# Substitutions in an antibody Fv against bacterial mercuric reductase

Target, mercuric reductase: MKTIELHVTGMTCEGCENTVMKAVNELDGVTESMASHVEELTVVSYDTTLTNPEAITAAIEKVGYTVEGPVIKQSPVE

Starting Fv, with VH and VL each numbered sequentially: VH: QVQLVQSGSEVKKPGASVKVSCKASGYTFTDYLISWVRQAPGQGLEWMGWIDPKQGKTKYGNNLQGRVTVTTDTSTATAYMEVRSLTSDDTAVYYCARTTISPSEDPFGVWGQGTLVTVSS VL: DVVMTQSPLSLPVTLGQPASISCRSSQSFEDSDGSTYVNWFQQRPGQSPRRLIYKVSNRSSGVPDRFSGSGSGTTFTLKISRVEAEDVGIYYCMQFDIFLSTFGQGTKVEIK

In silico complex, binder last:
């Protein structure tokens, strides 16, 4: 399992956070996610044998939000 | 300015439940998670879980076997932590702490003063 | 699950001398640059924990520069360059994972 932090802009409310988390959680291999519009982040725990950051990004962008990639120089512990 | 103030110490018998409060001030309560950590006498810190006050989403540590429930009351900016089916092993100081989802945004930077819960037969 | 193992568990030190505490994780974390979110906390006698270091090596606001953190992979270190009397207490490392945070057992620092 890996955890990745994605910088996600365009979320303005709780409904936006729920939409992002729902889209991400529907991917095979995603076990948990947490989105915050205040922090402009989505944190995802996933199985690297089933999915990858590109698929997660695509799912978020498909529901209308912008992913600016992982946090710059980040060293996410998960 | 940012503060977390917890309820007073409690003494309980085995089999009872305890509910500890954590009142937040000095910030927007719904913008941050509240985490709970406990410390048995002479022992280390054990992460218990968190709650997102905005959505009510929770996450619990693996060690507590479903005996813990965390809740919030956003109208009073207060988080609550309940431990059911207490045993003497649950004697500890219980802390609340403010948490972000980002490790760069000061997670666990603000702690409550702690609440001693003593479970004695 | 991740286990964080601290060494030593008890550390008697002489005032003005350096101190070093090790923290080892049971798993190597896989991220874009190989780093992990390891935090260090200080708990003075009778007080709540205080965060000293986040993201391995970043000092929290108000933490003296005699405290430094380092490490990569599975091994992390907290150093105090010159121990002062106020540094007495228990030090904890923690792996920060929003889905499962894990503390080390603690290292008790005492003046001998």
């Amino acid at each position: 399992m890996k955890t990745i932090e994605l910088h996600v802009t365009g979320m303005t409310c709780e409904g936006c956070e729920n939409t992002v988390m729902k889209a991400v959680n529907e991917l095979d291999g995603v076990t948990e996610s947490m989105a915050s519009h205040v922090e402009e982040l989505t944190v995802v725990s996933y199985d690297t044998t089933l999915t990858n950051p590109e698929a997660i990004t695509a799912a978020i962008e498909k529901v209308g939000y912008t992913v600016e990639g992982p946090v710059i120089k980040q060293s996410p512990v998960e | 300015q940012v503060q977390l103030v917890q309820s007073g110490s409690e003494v309980k018998k085995p089999g009872a439940s305890v509910k500890v409060s954590c009142k937040a001030s000095g910030y927007t309560f719904t913008d941050y998670l509240i985490s709970w950590v406990r410390q048995a006498p002479g022992q280390g810190l054990e992460w218990m879980g968190w709650i997102d006050p905005k959505q009510g989403k929770t996450k619990y540590g693996n060690n507590l076997q479903g005996r813990v429930t965390v809740t919030t009351d956003t109208s009073t900016a207060t988080a609550y932590m309940e431990v059911r089916s207490l045993t003497s092993d649950d004697t500890a100081v219980y802390y609340c702490a403010r948490t972000t989802i980002s490790p760069s945004e000061d997670p666990f930077g603000v702690w409550g003063q702690g609440t001693l819960v003593t479970v004695s037969s | 699950d991740v286990v964080m193992t601290q060494s030593p568990l008890s550390l008697p030190v002489t005032l003005g001398q350096p101190a070093s505490i090790s923290c080892r994780s049971s798993q190597s974390f896989e991220d874009s640059d190989g780093s992990t979110y390891v935090n260090w906390f200080q708990q003075r006698p009778g007080q709540s924990p205080r965060r000293l270091i986040y993201k391995v090596s970043n000092r929290s606001s108000g933490v003296p520069d005699r405290f430094s953190g380092s490490g990569s992979g599975t091994t992390f270190t907290l150093k105090i360059s010159r121990v002062e009397a106020e540094d007495v207490g228990i030090y904890y490392c923690m792996q920060f994972d929003i889905f499962l945070s894990t503390f080390g057992q603690g290292t008790k620092v005492e003046i001998k």

Every structure and outcome here reflects a computed view of the interface, not a laboratory measurement.

## VH Q55→K

Compared with the starting design, VH Q55→K is predicted to be negative for binding. It adds a positive charge to CDR-H2, but neither Fv is placed reliably on the target, so contacts cannot explain the loss. The starting design remains the template, the best design so far and the basis of the next mutant.

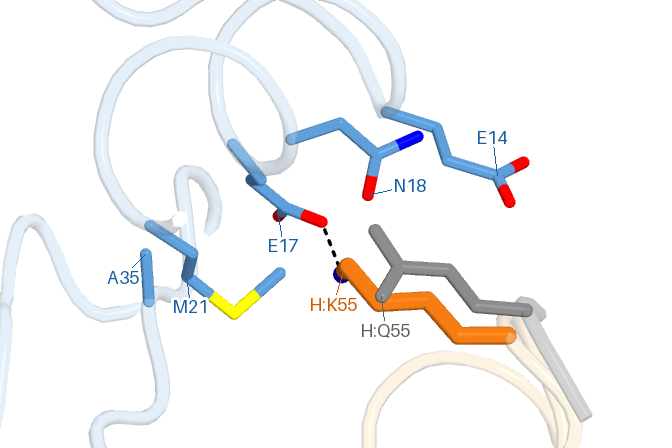
VH Q55→K near target E14, E17, N18, M21 and A35, with the old side chain gray, the new one orange and target residues blue. In every panel, a dashed line is a polar contact in that particular model; the text goes by what most predictions agree on, which may be fewer bonds.

## VL F29→Y/D33→E/F99→Y

When VL F29→Y/D33→E/F99→Y is evaluated, it hurts predicted binding. Rings in CDR-L1 and CDR-L3 gain hydroxyls, and a CDR-L1 acid lengthens. With the docking still uncertain, no one substitution can be blamed.

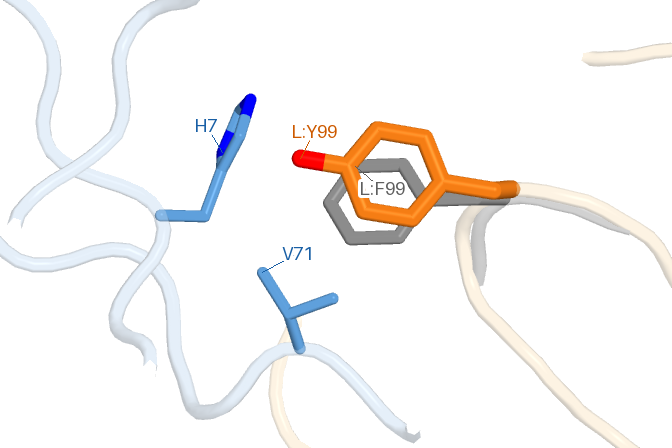
VL F99→Y with target H7 and V71, the old binder overlaid on the new pose.

## VH K57→W / VL E30→D

The mutant VH K57→W / VL E30→D impairs modelled binding to the target. A bulky indole replaces a flexible cation in CDR-H2, while a CDR-L1 acid shortens. No trustworthy pose shows which matters.

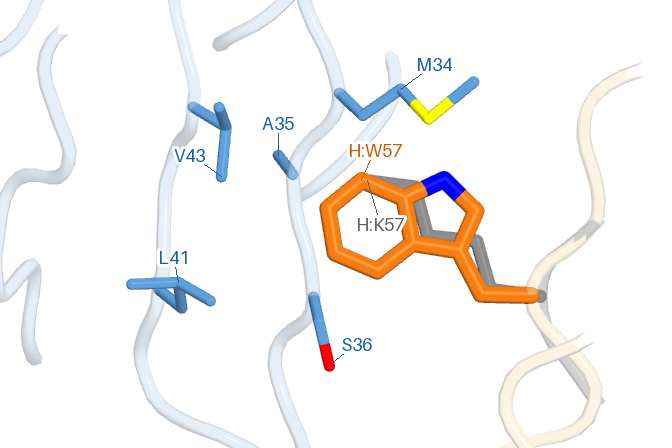
VH K57→W with target M34, A35, S36, L41 and V43, the old binder overlaid on the new pose.

## VL E30→R/F99→V

Following VL E30→R/F99→V, the complex shows weaker predicted binding. The pair reverses a CDR-L1 charge and removes a CDR-L3 ring without settling the Fv's position, and neither substitution is kept.

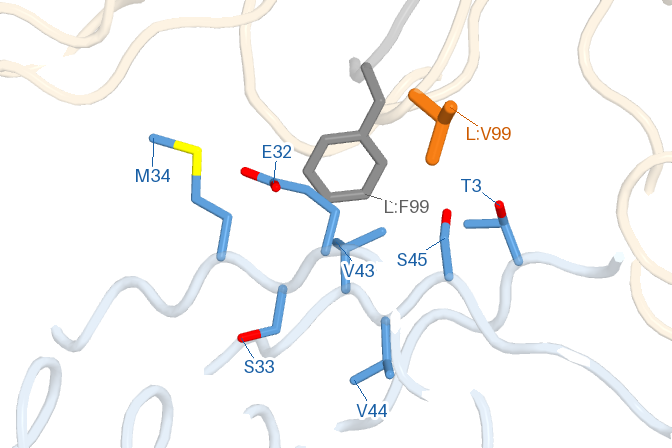
VL F99→V with target T3, E32, M34, V43 and S45.

## VH D31→W / VL V38→I

Computed against the template, VH D31→W / VL V38→I is roughly flat for binding. CDR-H1 trades an acid for a large aromatic, and CDR-L1 gains a little aliphatic bulk. The interface stays unresolved and the template stands.

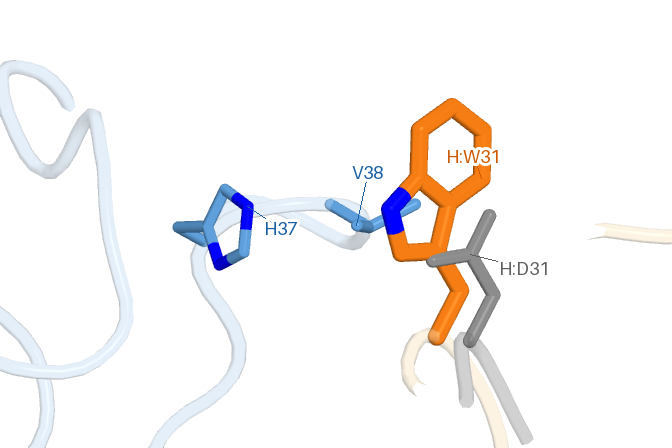
VH D31→W with target H37 and V38.

## VL Y37→S/F99→Y

On evaluation, VL Y37→S/F99→Y hurts modelled binding. Either the ring lost from CDR-L1 or the hydroxyl added to CDR-L3 could be responsible, and the structures are too uncertain to decide.

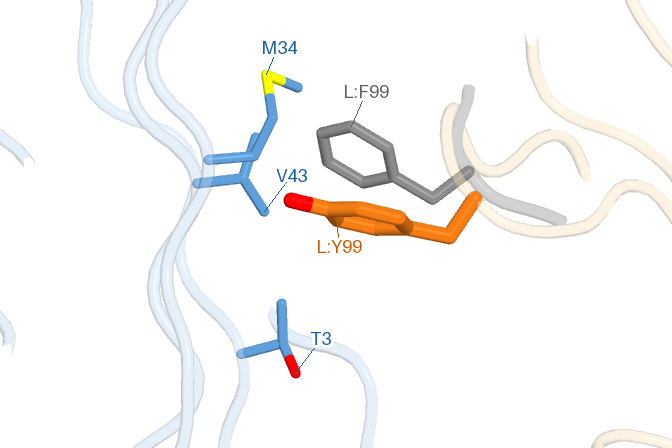
VL F99→Y with target T3, M34 and V43, the old binder overlaid on the new pose.

## VH P103→L

VH P103→L does not appreciably move predicted binding. Leucine lifts proline's constraint on the CDR-H3 backbone and adds bulk, but no dependable pose emerges. The template keeps proline.

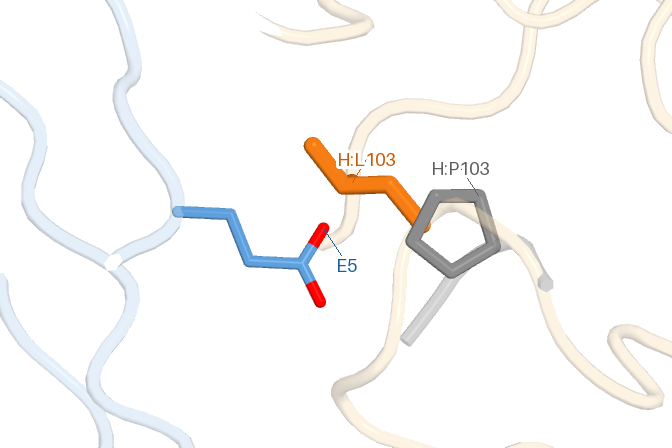
VH P103→L with target E5.

## VL D97→Q/F99→Y

After VL D97→Q/F99→Y, the complex shows impaired computed binding. CDR-L3 loses a negative charge and gains a hydroxyl, with no reliable contacts to account for the decline.

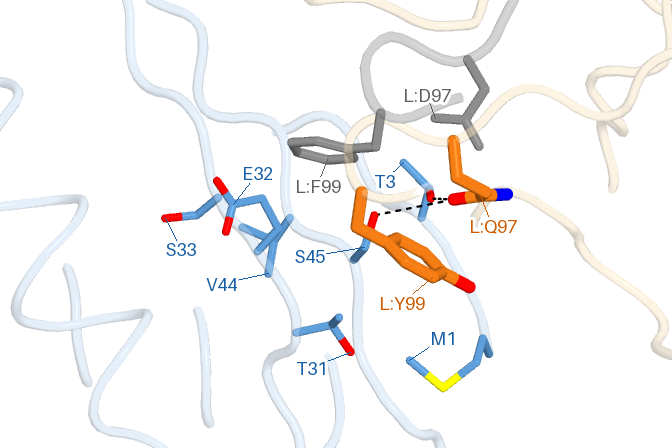
VL D97→Q/F99→Y with target M1, T3, E32, S33 and S45.

## VL F99→L

Relative to the template, VL F99→L is negative for predicted binding. Because this CDR-L3 substitution comes alone and stays hydrophobic, it suggests that the ring's size or flat shape matters. The docking is too doubtful to confirm that.

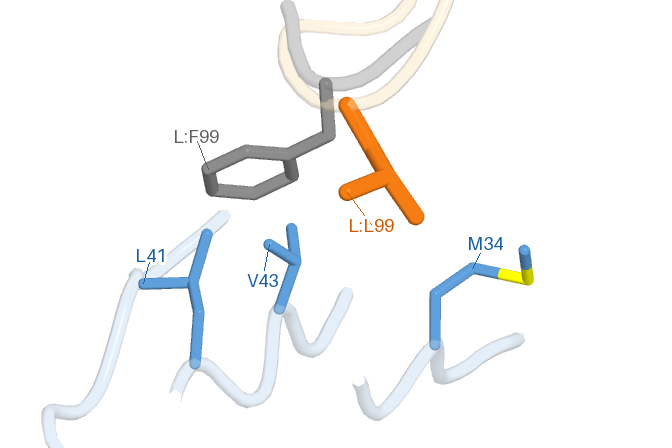
VL F99→L with target M34, L41 and V43, the old binder overlaid on the new pose.

## VH D31→T / VL E30→S/F99→P

Modelling VH D31→T / VL E30→S/F99→P indicates that it hurts binding. Acids in CDR-H1 and CDR-L1 become small hydroxyl residues, and proline replaces the CDR-L3 aromatic. Their effects cannot be separated, and the pose remains undetermined.

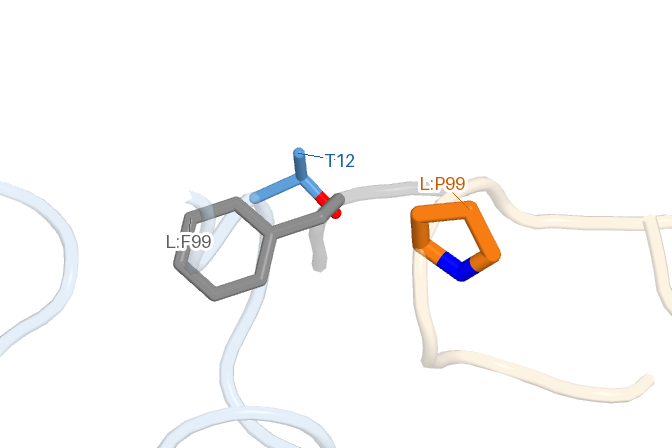
VL F99→P with target T12, the old binder overlaid on the new pose.

## VH I101→H

VH I101→H is expected to impair binding to the target. A polar imidazole replaces a branched hydrocarbon in CDR-H3. The position may prefer a nonpolar side chain, although there are no credible contacts to check this against.

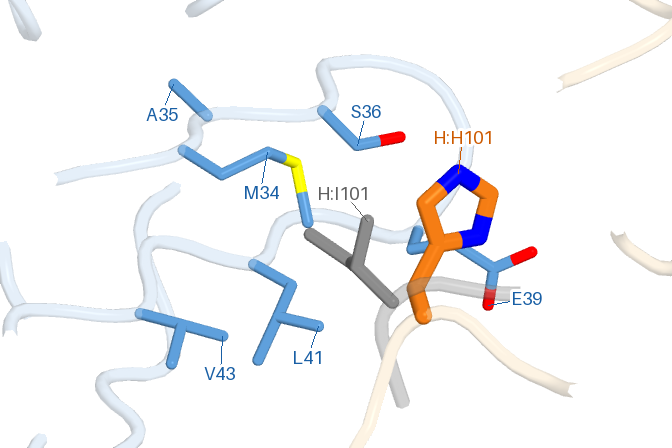
VH I101→H with target M34, A35, S36, E39, L41 and V43.

## VH I101→T / VL S35→N/F99→L

With VH I101→T / VL S35→N/F99→L, the complex shows poorer predicted binding. This mutant repeats the unfavorable CDR-L3 leucine, makes CDR-H3 more polar and puts an amide in CDR-L1. Its placement is unreliable, and the template is still the starting design.

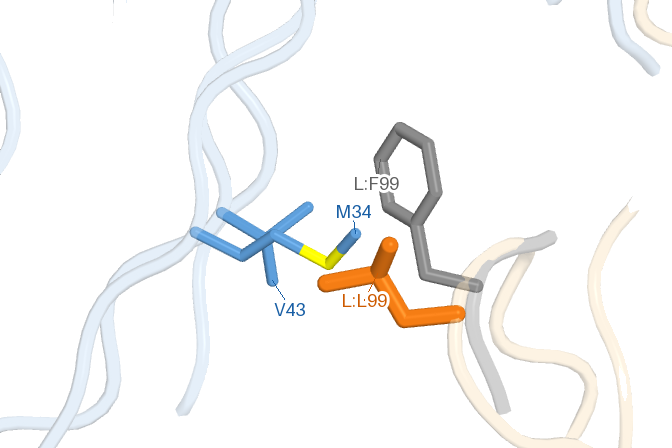
VL F99→L with target M34 and V43, the old binder overlaid on the new pose.

## VH D31→N/D52→S / VL I98→L

Computed against the template, VH D31→N/D52→S / VL I98→L is positive for binding, and the Fv now has a pose firm enough to interpret. VL L98 in CDR-L3 rests against target M34 and V43. VH N31 in CDR-H1 grazes target V38 and E39, while VH S52 in CDR-H2 just reaches target M34.

Removing two negative charges may ease the approach to a glutamate-rich surface, and leucine may fit the nonpolar patch better than isoleucine. No substitution is tested alone, so the credit belongs to the set. This mutant becomes the template.

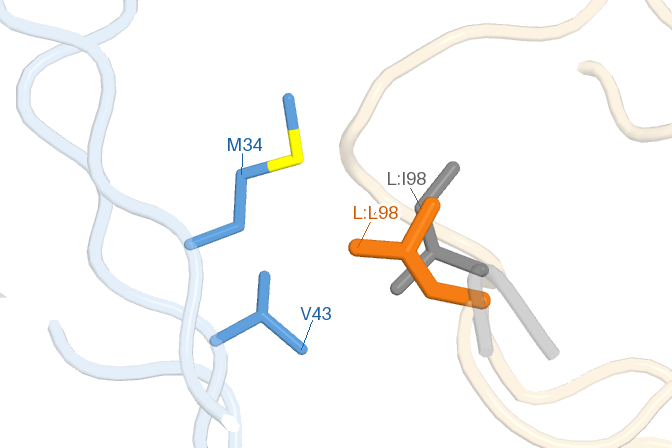
VL I98→L with target M34 and V43.

## VH K54→S

Evaluated on the new template, VH K54→S helps predicted binding. The CDR-H2 lysine only brushes target E14, H37 and V38, and serine keeps just a light touch on E14. Next door, however, VH Q55 gains packing against target M34. A shorter side chain plausibly lets the loop seat better, and serine is carried forward.

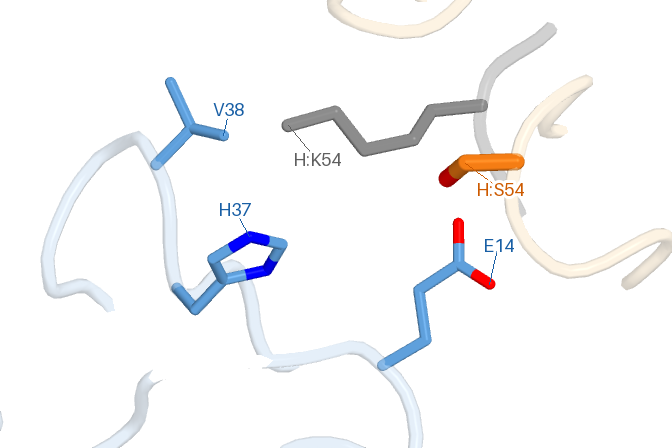
VH K54→S with target E14, H37 and V38.

## VH P103→A / VL S35→G

VH P103→A / VL S35→G greatly improves modelled binding to the target. In CDR-H3, VH P103 lies against target E5 and V43, whereas A103 makes a backbone hydrogen bond to E5. In CDR-L1, VL S35 skims target K73, and G35 skims target T3 instead.

Proline lacks a backbone NH, so alanine may help by offering one to the glutamate. Leucine also has that NH and made little difference, though in the starting design. Small size, the intervening substitutions or the flexible glycine could therefore matter too. Both substitutions enter the template.

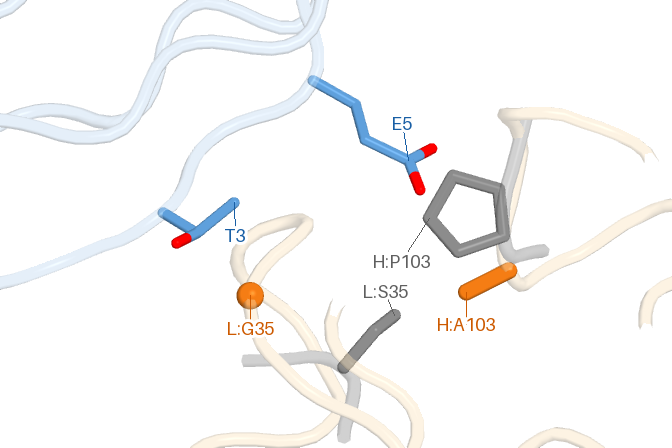
VH P103→A / VL S35→G with target T3 and E5, the old binder overlaid on the new pose.

## VH S54→K

Following VH S54→K, the complex shows much weaker predicted binding. Like serine, the restored CDR-H2 lysine sits against target E14, and it adds a salt bridge to target E17. But the pose shifts, and VH I101 loses its packing against target E39. The long side chain seems to gain a local charge pair at the expense of the wider fit. The template keeps serine.

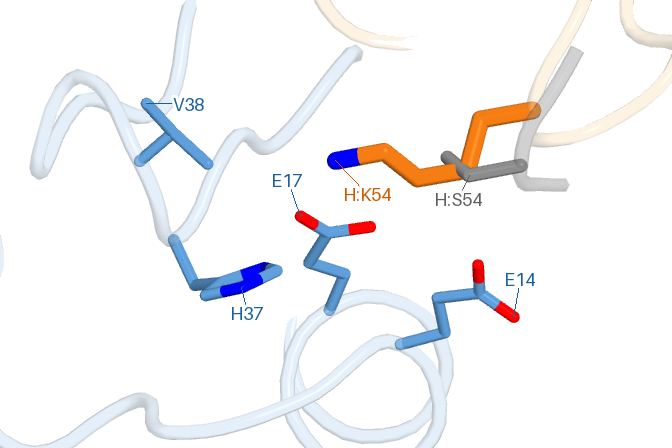
VH S54→K with target E14, E17, H37 and V38.

## VH D31→N/D52→S/K54→S/P103→A / VL S35→G/I98→L

The best design carries these six substitutions. Its interface is confidently modelled, and its predicted binding is far better than that of the starting Fv.

Final sequence: VH: QVQLVQSGSEVKKPGASVKVSCKASGYTFTNYLISWVRQAPGQGLEWMGWISPSQGKTKYGNNLQGRVTVTTDTSTATAYMEVRSLTSDDTAVYYCARTTISASEDPFGVWGQGTLVTVSS VL: DVVMTQSPLSLPVTLGQPASISCRSSQSFEDSDGGTYVNWFQQRPGQSPRRLIYKVSNRSSGVPDRFSGSGSGTTFTLKISRVEAEDVGIYYCMQFDLFLSTFGQGTKVEIK

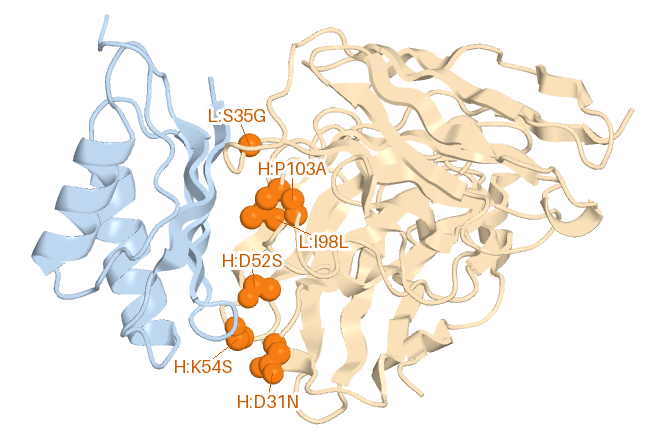
The whole final complex, with the target pale blue, the binder pale orange and side chains that differ from the start as orange spheres.

## What this target wants from a binder

The predictions favor a hydrophobic core over the target's strand residues M34 and V43. VH I101, VL L98 and VL F99 each cover both, while VH W50, Q55 and K57 also flank M34. The results support branched aliphatic side chains at VH 101 and VL 98, and phenylalanine at VL 99.

Around this core, the modelled interface pairs the target's polar groups with suitable partners. The backbone of VH I101 and S102 hydrogen-bonds to target E39, and that of VH A103 to target E5. VH Q55 hydrogen-bonds to target E17 and the A35 backbone, and VL D97 to target T3. Salt bridges join VH K59 to target E32 and VL D33 to target K2, though neither is tested in isolation.

The predictions also favor small, neutral serine at VH 54. Compact, uncharged residues at VH 31, 52 and 103 and VL 35 are supported only in combination. They argue against polar replacements for VH I101 and against replacing VL F99, with the caveat that those mutants have uncertain poses and most carry other substitutions. The clearest thing to avoid is lysine at VH 54, which is predicted to bind worse than serine in both backgrounds, even when it forms a salt bridge.